Mutational analysis of a minibinder against 30S ribosomal protein S7

The target was 30S ribosomal protein S7 from Cytomitobacter: MGRRKSKLSKSDSNVLFDRDILGSFVRRVMKDGKKQIAENIVNESFRIASEELNNDVQKIAKEVINKVKPIVEVKSRRVGGSTYPVPVEVRPKRAYMLALKWTIDAANNKKGMCMIKKFSSELINIISGGKSDAMTKRENVHKMAEANKAFEHFGSK

The starting binder, which served as the first template, was a 70-residue miniprotein: GLEERFKKWSYKQIMEFMKYLLRKFDPKFEFAREMIRAALKVAKEKAKEEGPSDEEAEIIAEAEKFLAAQ

Computed backbone of the complex, before any changes:
Amino acid sequence: MGRRKSKLSKSDSNVLFDRDILGSFVRRVMKDGKKQIAENIVNESFRIASEELNNDVQKIAKEVINKVKPIVEVKSRRVGGSTYPVPVEVRPKRAYMLALKWTIDAANNKKGMCMIKKFSSELINIISGGKSDAMTKRENVHKMAEANKAFEHFGSK
Amino acid sequence: GLEERFKKWSYKQIMEFMKYLLRKFDPKFEFAREMIRAALKVAKEKAKEEGPSDEEAEIIAEAEKFLAAQ
């Protein structure tokens, strides 16, 4: 019974459909082993977002990950003692981790409210297209990759 | 860094790249500023004996204006 998923391991492209996204947020929000506090923050934040957006918590969670995850990023590569930024496609597992990280970082950077309000506000802004530091981070990462792709293109001519 | 990479480019490649950056990016995007600053410095080091063409001179002027923006 416990081996079924390992035998039927899906490609990384299926990671969102098989993951406990709220659990992933809890584990990343959790400090000093205080799981109950992190669970309350995540569960209440998604409940508030669900009410405001009039949508299912699981659908909101999937959409947040899909919207925030990057497609490309810049990776440092060393050639002959020099370091060059090189645009690379982001692998699914890393993209998932970055989406979690950037969403939590964006919430933590908000001021003047409790973490439940910070996190729910960020979730709502991501979905609704409001001001979102997570979406801004994604955009900036993509701009860096675009500039470096052009740098390689013009340099190869 | 960036300057060493541009030193391997032709004058034409540097000019076309600066033209691209000037059209694609806002002066507030710090990475684009870094690239244009380095490219412009190397372009001046590679300057042609006969001087820049009219188009090249416009690109240089636009790059200087881009960098002067705060």
């Amino acid at each position: 019974m416990g081996r079924r998923k390992s035998k039927l391991s899906k490609s990384d492209s299926n990671v969102l459909f098989d993951r406990d996204i709220l659990g992933s947020f809890v584990r990343r929000v959790m400090k000093d082993g205080k799981k109950q506090i992190a669970e309350n923050i995540v569960n209440e934040s998604f409940r508030i977002a669900s009410e405001e957006l009039n949508n299912d918590v699981q659908k909101i969670a999937k959409e947040v990950i899909n919207k925030v995850k990057p497609i490309v990023e810049v990776k440092s590569r060393r050639v002959g003692g020099s370091t060059y930024p090189v645009p690379v496609e982001v692998r699914p597992k890393r993209a998932y981790m970055l989406a979690l990280k950037w969403t939590i970082d964006a919430a933590n950077n908000k001021k003047g409210m409790c973490m439940i309000k910070k996190f729910s506000s960020e979730l709502i802004n991501i979905i609704s297209g409001g001001k979102s530091d997570a979406m801004t981070k994604r955009e900036n990462v993509h701009k860096m990759a675009e500039a470096n792709k052009a740098f390689e293109h013009f340099g190869s001519k | 860094g960036l300057e060493e990479r541009f030193k391997k480019w032709s004058y034409k490649q540097i000019m076309e790249f600066m033209k691209y950056l000037l059209r694609k990016f806002d002066p507030k995007f710090e990475f684009a500023r870094e690239m244009i600053r380095a490219a412009l410095k190397v372009a001046k080091e590679k300057a042609k004996e006969e001087g820049p063409s009219d188009e090249e001179a416009e690109i240089i002027a636009e790059a200087e204006k881009f960098l002067a923006a705060q």

All structures and binding effects described here came from computation, and none was measured.

The first design, R5L/Q13F, was predicted to bind far more weakly than the template. Binder R5, in helix 1, had packed against target Y84 and F151, while Q13, in helix 2, had hydrogen-bonded to the backbone of target F154, G155 and K157. The variant could not be placed reliably on the target. Phenylalanine cannot replace an amide's hydrogen bonds and leucine lacks arginine's reach and charge, so either mutation may have been responsible.

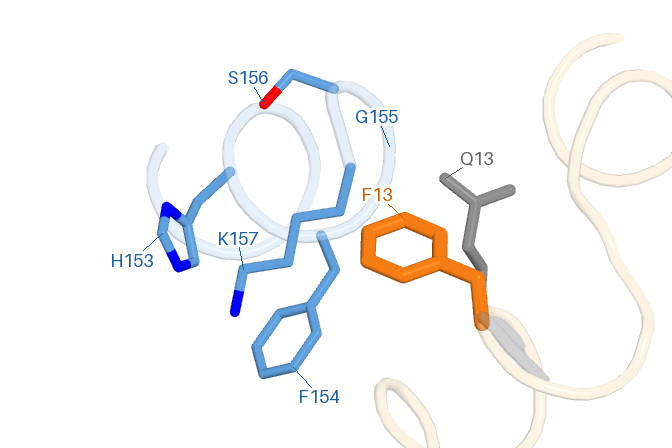
Q13F overlaid on the template's pose near target F154, G155 and K157, with the old side chain gray, the new one orange and target residues blue. These views use one predicted model apiece and draw its polar contacts as dashes; the text counts only contacts that most of the models share.

E16D/F25V also ranked far worse, with no dependable binding mode. In the template, binder E16 in helix 2 lay against target F154, and the loop residue F25 covered target E146 and A147. Both mutations shortened a contacting side chain, which plausibly left these surfaces out of reach.

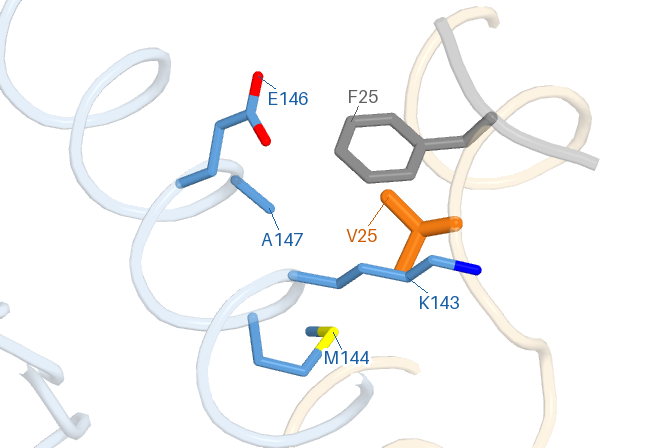
F25V with target K143, M144, E146 and A147.

For F6W/M35F, predicted binding was much weaker. Binder F6 in helix 1 and M35 in helix 3 had both rested on target F151, with M35 also reaching A147. Enlarging both side chains may have crowded this hydrophobic patch, but the modelled complex was too uncertain to attribute the loss to either.

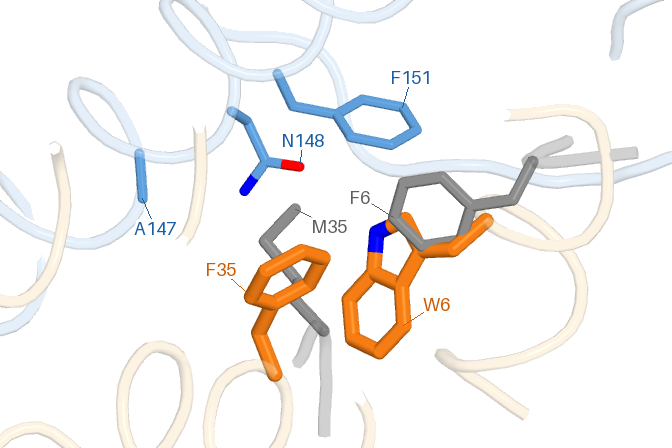
M35F and F6W with target A147, N148 and F151.

E16L/F29Y underperformed badly in silico. Leucine removed the charge from the binder residue beside target F154, and tyrosine added a hydroxyl to a loop ring that had packed against target K143. Although both new side chains could in principle make similar nonpolar contacts, no credible complex emerged and the cause remained unclear.

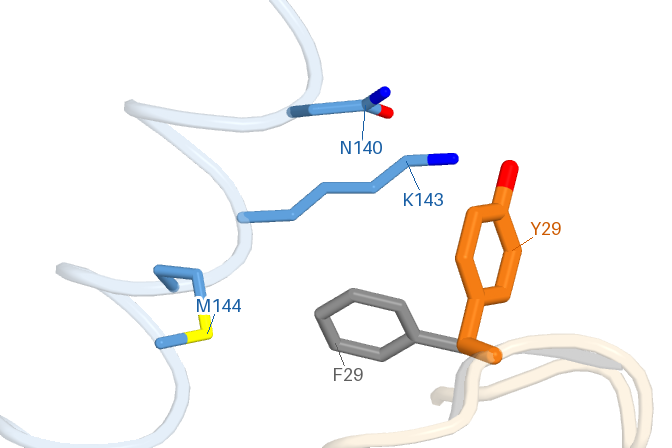
F29Y overlaid on the template's pose, with target N140, K143 and M144.

Q13L/E16I was predicted to be strongly deleterious. It turned two polar positions of binder helix 2 hydrophobic where they faced the target's C-terminal residues, and the fit to the target became uncertain. As with Q13F, the side chain at position 13 could no longer hydrogen-bond to backbone, a possible shared cause. Extra hydrophobicity near target F154 evidently did not compensate.

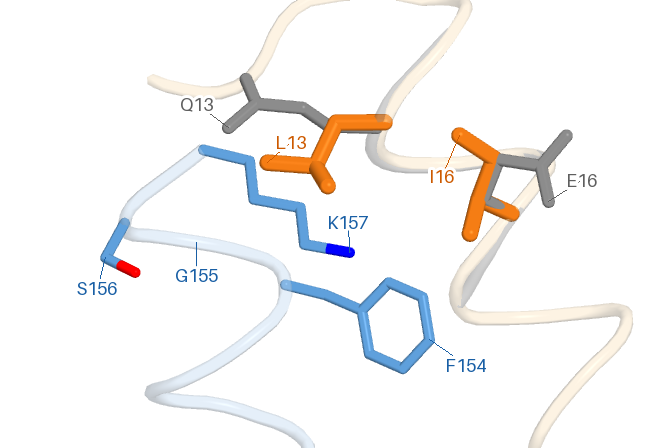
Q13L and E16I overlaid on the template's pose, with target F154 through K157.

K8G/I36L was predicted to be roughly neutral and was not retained. Binder K8, in helix 1, had only grazed target Y84, and glycine made no persistent contact. Position 36, in helix 3, stayed clear of the target with either side chain. Elsewhere, binder Y20 gained a hydrogen bond to target E146 and F25 reached target K143, without an evident benefit.

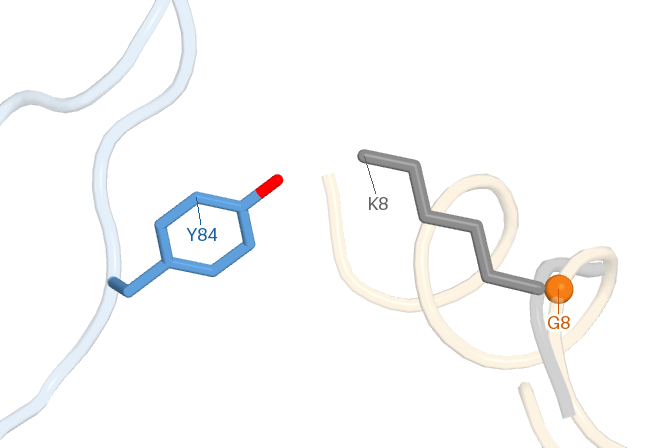
K8G with target Y84.

R5D/F29N ranked far below the template and yielded no trustworthy pose. Arginine's long, flat-ended side chain suits aromatic neighbors such as target Y84 and F151, whereas aspartate is short and negative. Asparagine, in turn, offered little to replace the binder F29 ring along the hydrocarbon stem of target K143. Either loss could have mattered.

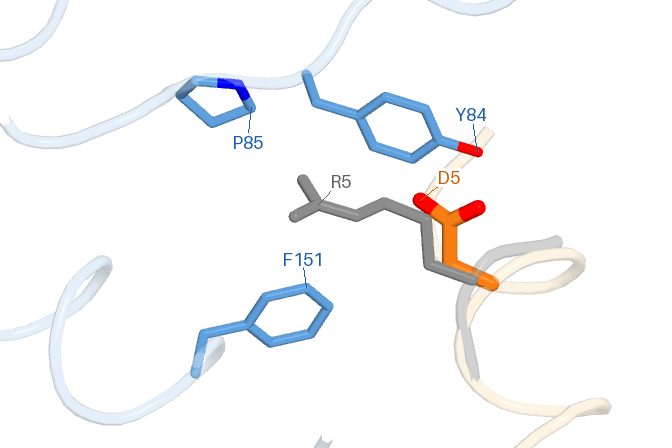
R5D overlaid on the template's pose, with target Y84, P85 and F151.

The F17M/Y20M design was predicted to bind much more weakly. Both rings projected from binder helix 2, F17 onto target A150, F151 and F154, and Y20 onto A150 and F154. With methionines, the binder had no well-defined position on the target, suggesting that flexible hydrophobic chains were poor substitutes for at least one of these broad, rigid rings.

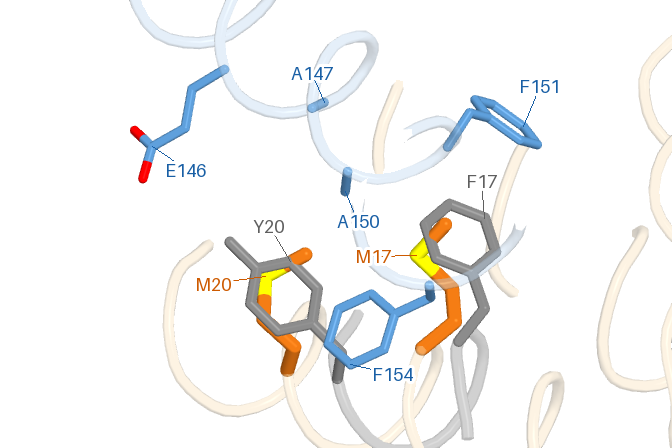
F17M and Y20M with target E146, A147, A150, F151 and F154.

P52I/E56D outperformed the template in silico and replaced it. Neither binder position, 52 in a loop or 56 in helix 4, made lasting contact with the target before or after mutation. The Y20 hydrogen bond to target E146 and the F25 contact with target K143 appeared again, but they had also accompanied the neutral K8G/I36L. The contacts therefore did not explain the gain.

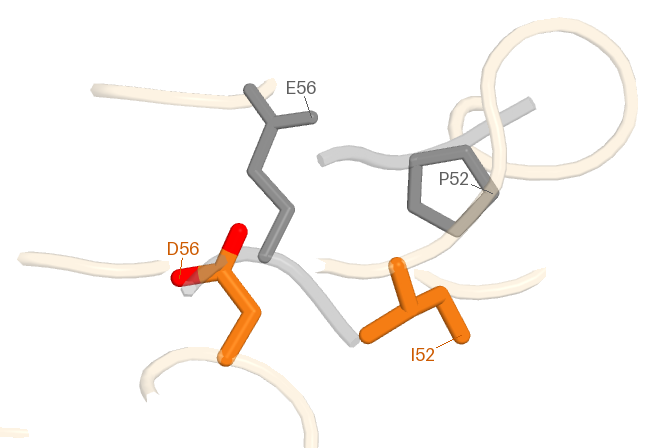
P52I and E56D, with no target residue close enough to be drawn.

On this new template, F6W/F31K was predicted to be highly deleterious. Binder F31, in helix 3, had covered target M144, A147 and N148, and lysine brought a charge to that largely nonpolar patch. Tryptophan again added bulk beside target F151. No reliable complex was obtained, as with the earlier F6W design, although neither design isolated that mutation.

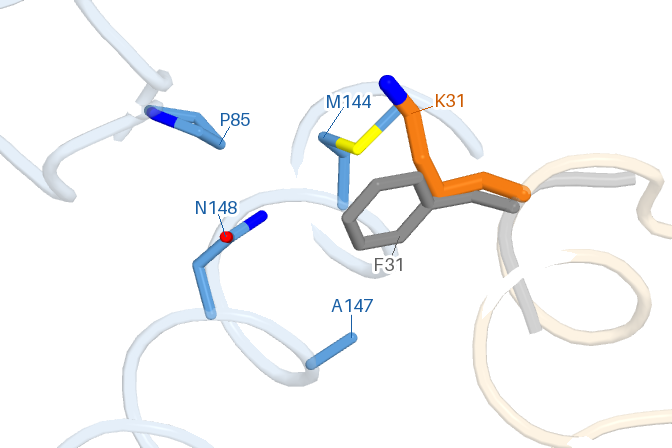
F31K overlaid on the template's pose, with target P85, M144, A147 and N148.

Predicted binding was also far weaker for F17L/F29R, whose placement on the target was unresolved. Leucine kept binder position 17 hydrophobic but offered less surface to target A150, F151 and F154. Arginine replaced a ring that now touched both K143 and M144 of the target, and its positive charge may have been repelled by the lysine.

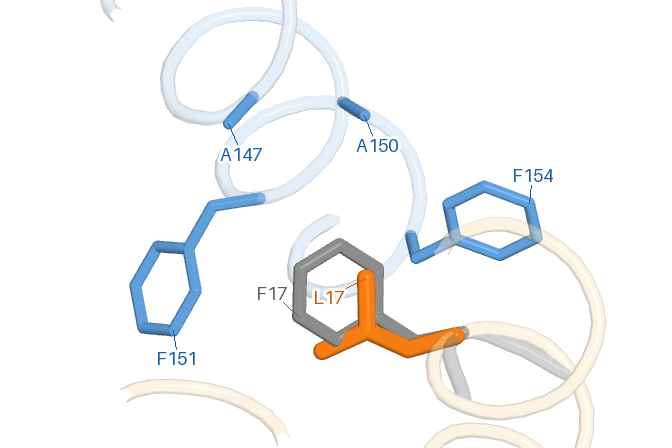
F17L overlaid on the template's pose, with target A147, A150, F151 and F154.

E16T/F17M underperformed by a wide margin in silico. These adjacent helix 2 residues of the binder had both packed on target F154, and no convincing pose survived their replacement. Threonine is short and less favorable in helices, and methionine again removed the ring at position 17. The result was consistent with a need for aromatic packing there, but did not separate the two effects.

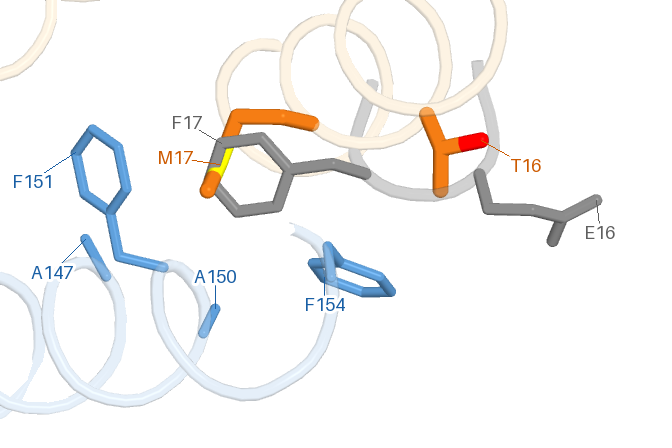
F17M and E16T with target A147, A150, F151 and F154.

G1D/E55D ranked about level with the template and was not carried forward. The binder's N-terminal residue and position 55 in helix 4 had no steady target contacts in either form, in keeping with the neutral result. Binder Q13 stopped packing against target K157 at no apparent cost.

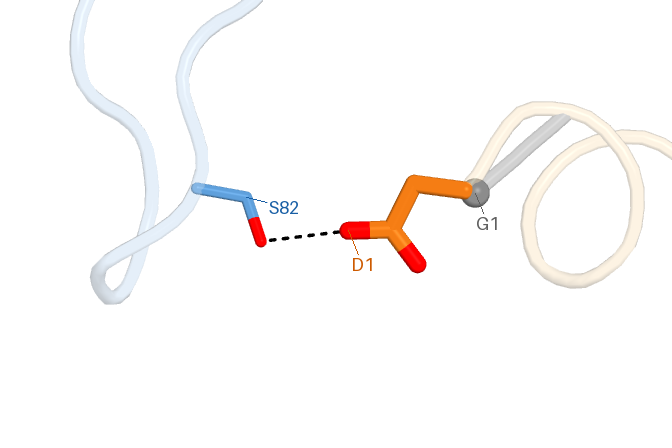
G1D with target S82.

F31V/K44E was predicted to bind more tightly and became the template. In binder helix 3, valine kept the contact with target M144 but gave up those with A147 and N148, while neighboring M35 regained packing on A147. Position 44, in the same helix, remained off the interface, and Q13 again lost its packing on target K157. A large ring was thus dispensable at position 31. Unlike the earlier lysine, valine kept the site nonpolar and may have let helix 3 settle differently, though the charge reversal at position 44 could also have contributed.

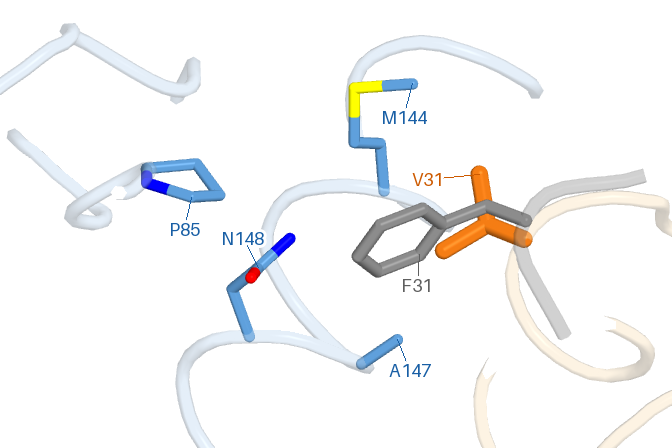
F31V with target P85, M144, A147 and N148.

M35F/E45K ranked better still and was adopted in turn. Binder F35 packed on target A147, N148 and F151, as methionine had in the template, but with a rigid aromatic face. Position 45, also in helix 3, did not engage the target. Binder V31 gained contact with target A147, F29 exchanged target M144 for E139, and a salt bridge between binder K24 and target E146 was lost. M35F had earlier been part of a much worse design, so that result may have reflected F6W or a lack of room beside the original F31. The present gain could not be separated from E45K.

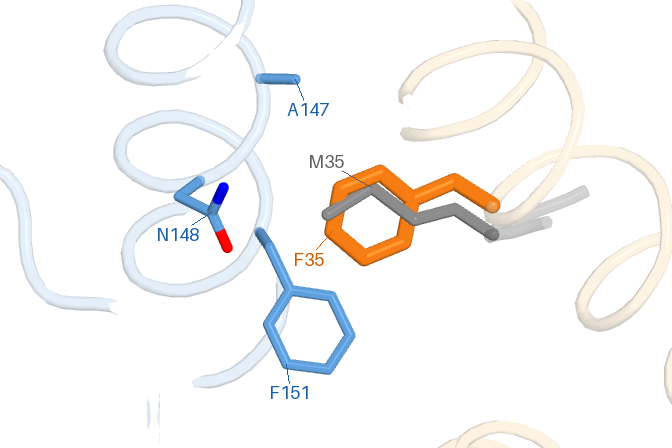
M35F with target A147, N148 and F151.

R5D/E16Q was predicted to weaken binding sharply, and the complex could no longer be modelled with confidence. Glutamine preserved the size of binder E16 against target F154 while removing its charge. Aspartate at position 5 was the more drastic change and again removed the arginine spanning target Y84 and F151, making it the likelier, though unproven, cause.

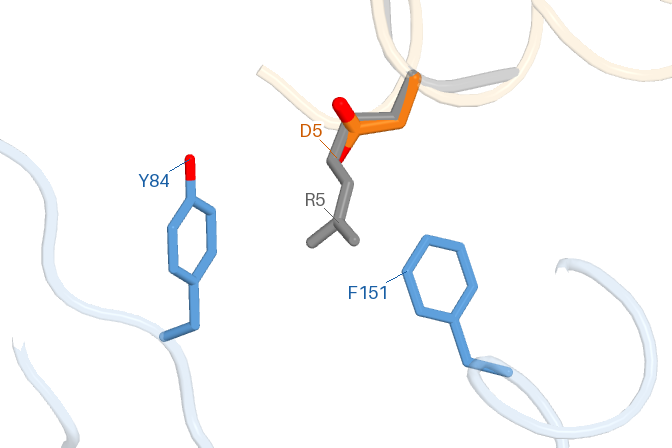
R5D overlaid on the template's pose, with target Y84 and F151.

R5L/F29N likewise ranked far worse, without a secure binding mode. Leucine offered a shorter, uncharged surface to target Y84 and F151, and asparagine removed the binder ring that lay on target E139 and K143. Each mutation had already appeared in a much worse design, so their individual effects remained unresolved.

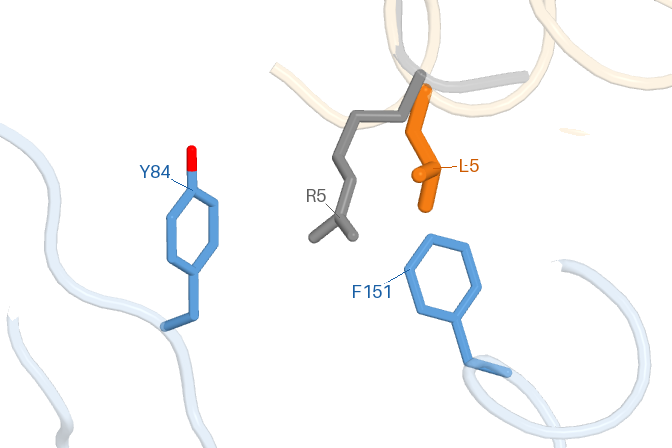
R5L overlaid on the template's pose, with target Y84 and F151.

With F25Y/F35Y, predicted binding was much weaker. Binder F25 had packed on target K143, E146 and A147, and F35 on A147, N148 and F151. Each mutation added only a hydroxyl, yet no reliable pose was found. One or both rings may have been too closely enclosed to accommodate a polar group that needs a hydrogen-bonding partner.

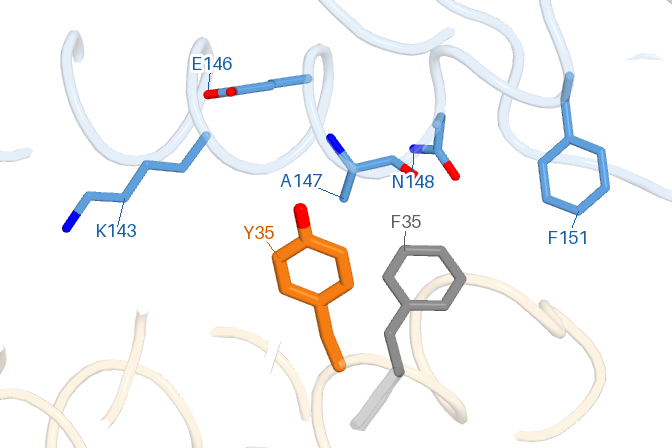
F35Y with target K143, E146, A147, N148 and F151.

The best design overall carried F31V/M35F/K44E/E45K/P52I/E56D, had a confidently modelled interface and ranked far better than the starting binder. Its sequence was: GLEERFKKWSYKQIMEFMKYLLRKFDPKFEVAREFIRAALKVAEKKAKEEGISDEDAEIIAEAEKFLAAQ

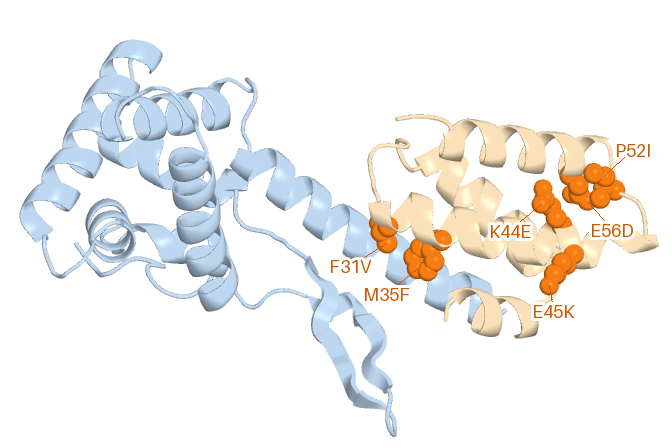
The final complex, with the target pale blue, the binder pale orange and side chains that differ from the start shown as orange spheres.

Taken together, the predictions favored a largely aromatic surface covering the target's C-terminal helix. Target F151 was surrounded by binder L2, R5, F6, W9, F17 and F35, and target F154 by W9, E16, F17 and Y20. Further along the helix, F25 and F29 lay against target K143, while V31 covered M144 and A147. Polar anchoring came from binder Q13 to the backbone of target F154 and K157, from Y20 to target E146, and from a backbone hydrogen bond between binder K24 and target K143.

The favored binder side chains were phenylalanine at 6, 17, 25 and 29, tyrosine at 20, arginine at 5, glutamine at 13 and glutamate at 16, with a small hydrophobic residue at 31 beside a phenylalanine at 35. The predictions disfavored designs that removed the rings at 17, 20, 25 or 29, shortened R5, made position 13 hydrophobic, put tryptophan at 6 or a charge at 31, or added hydroxyls to the contacting phenylalanines. Because mutations were always tested in pairs, these preferences were inferences about individual positions, and some of the predicted gain came from residues that made no steady contact with the target.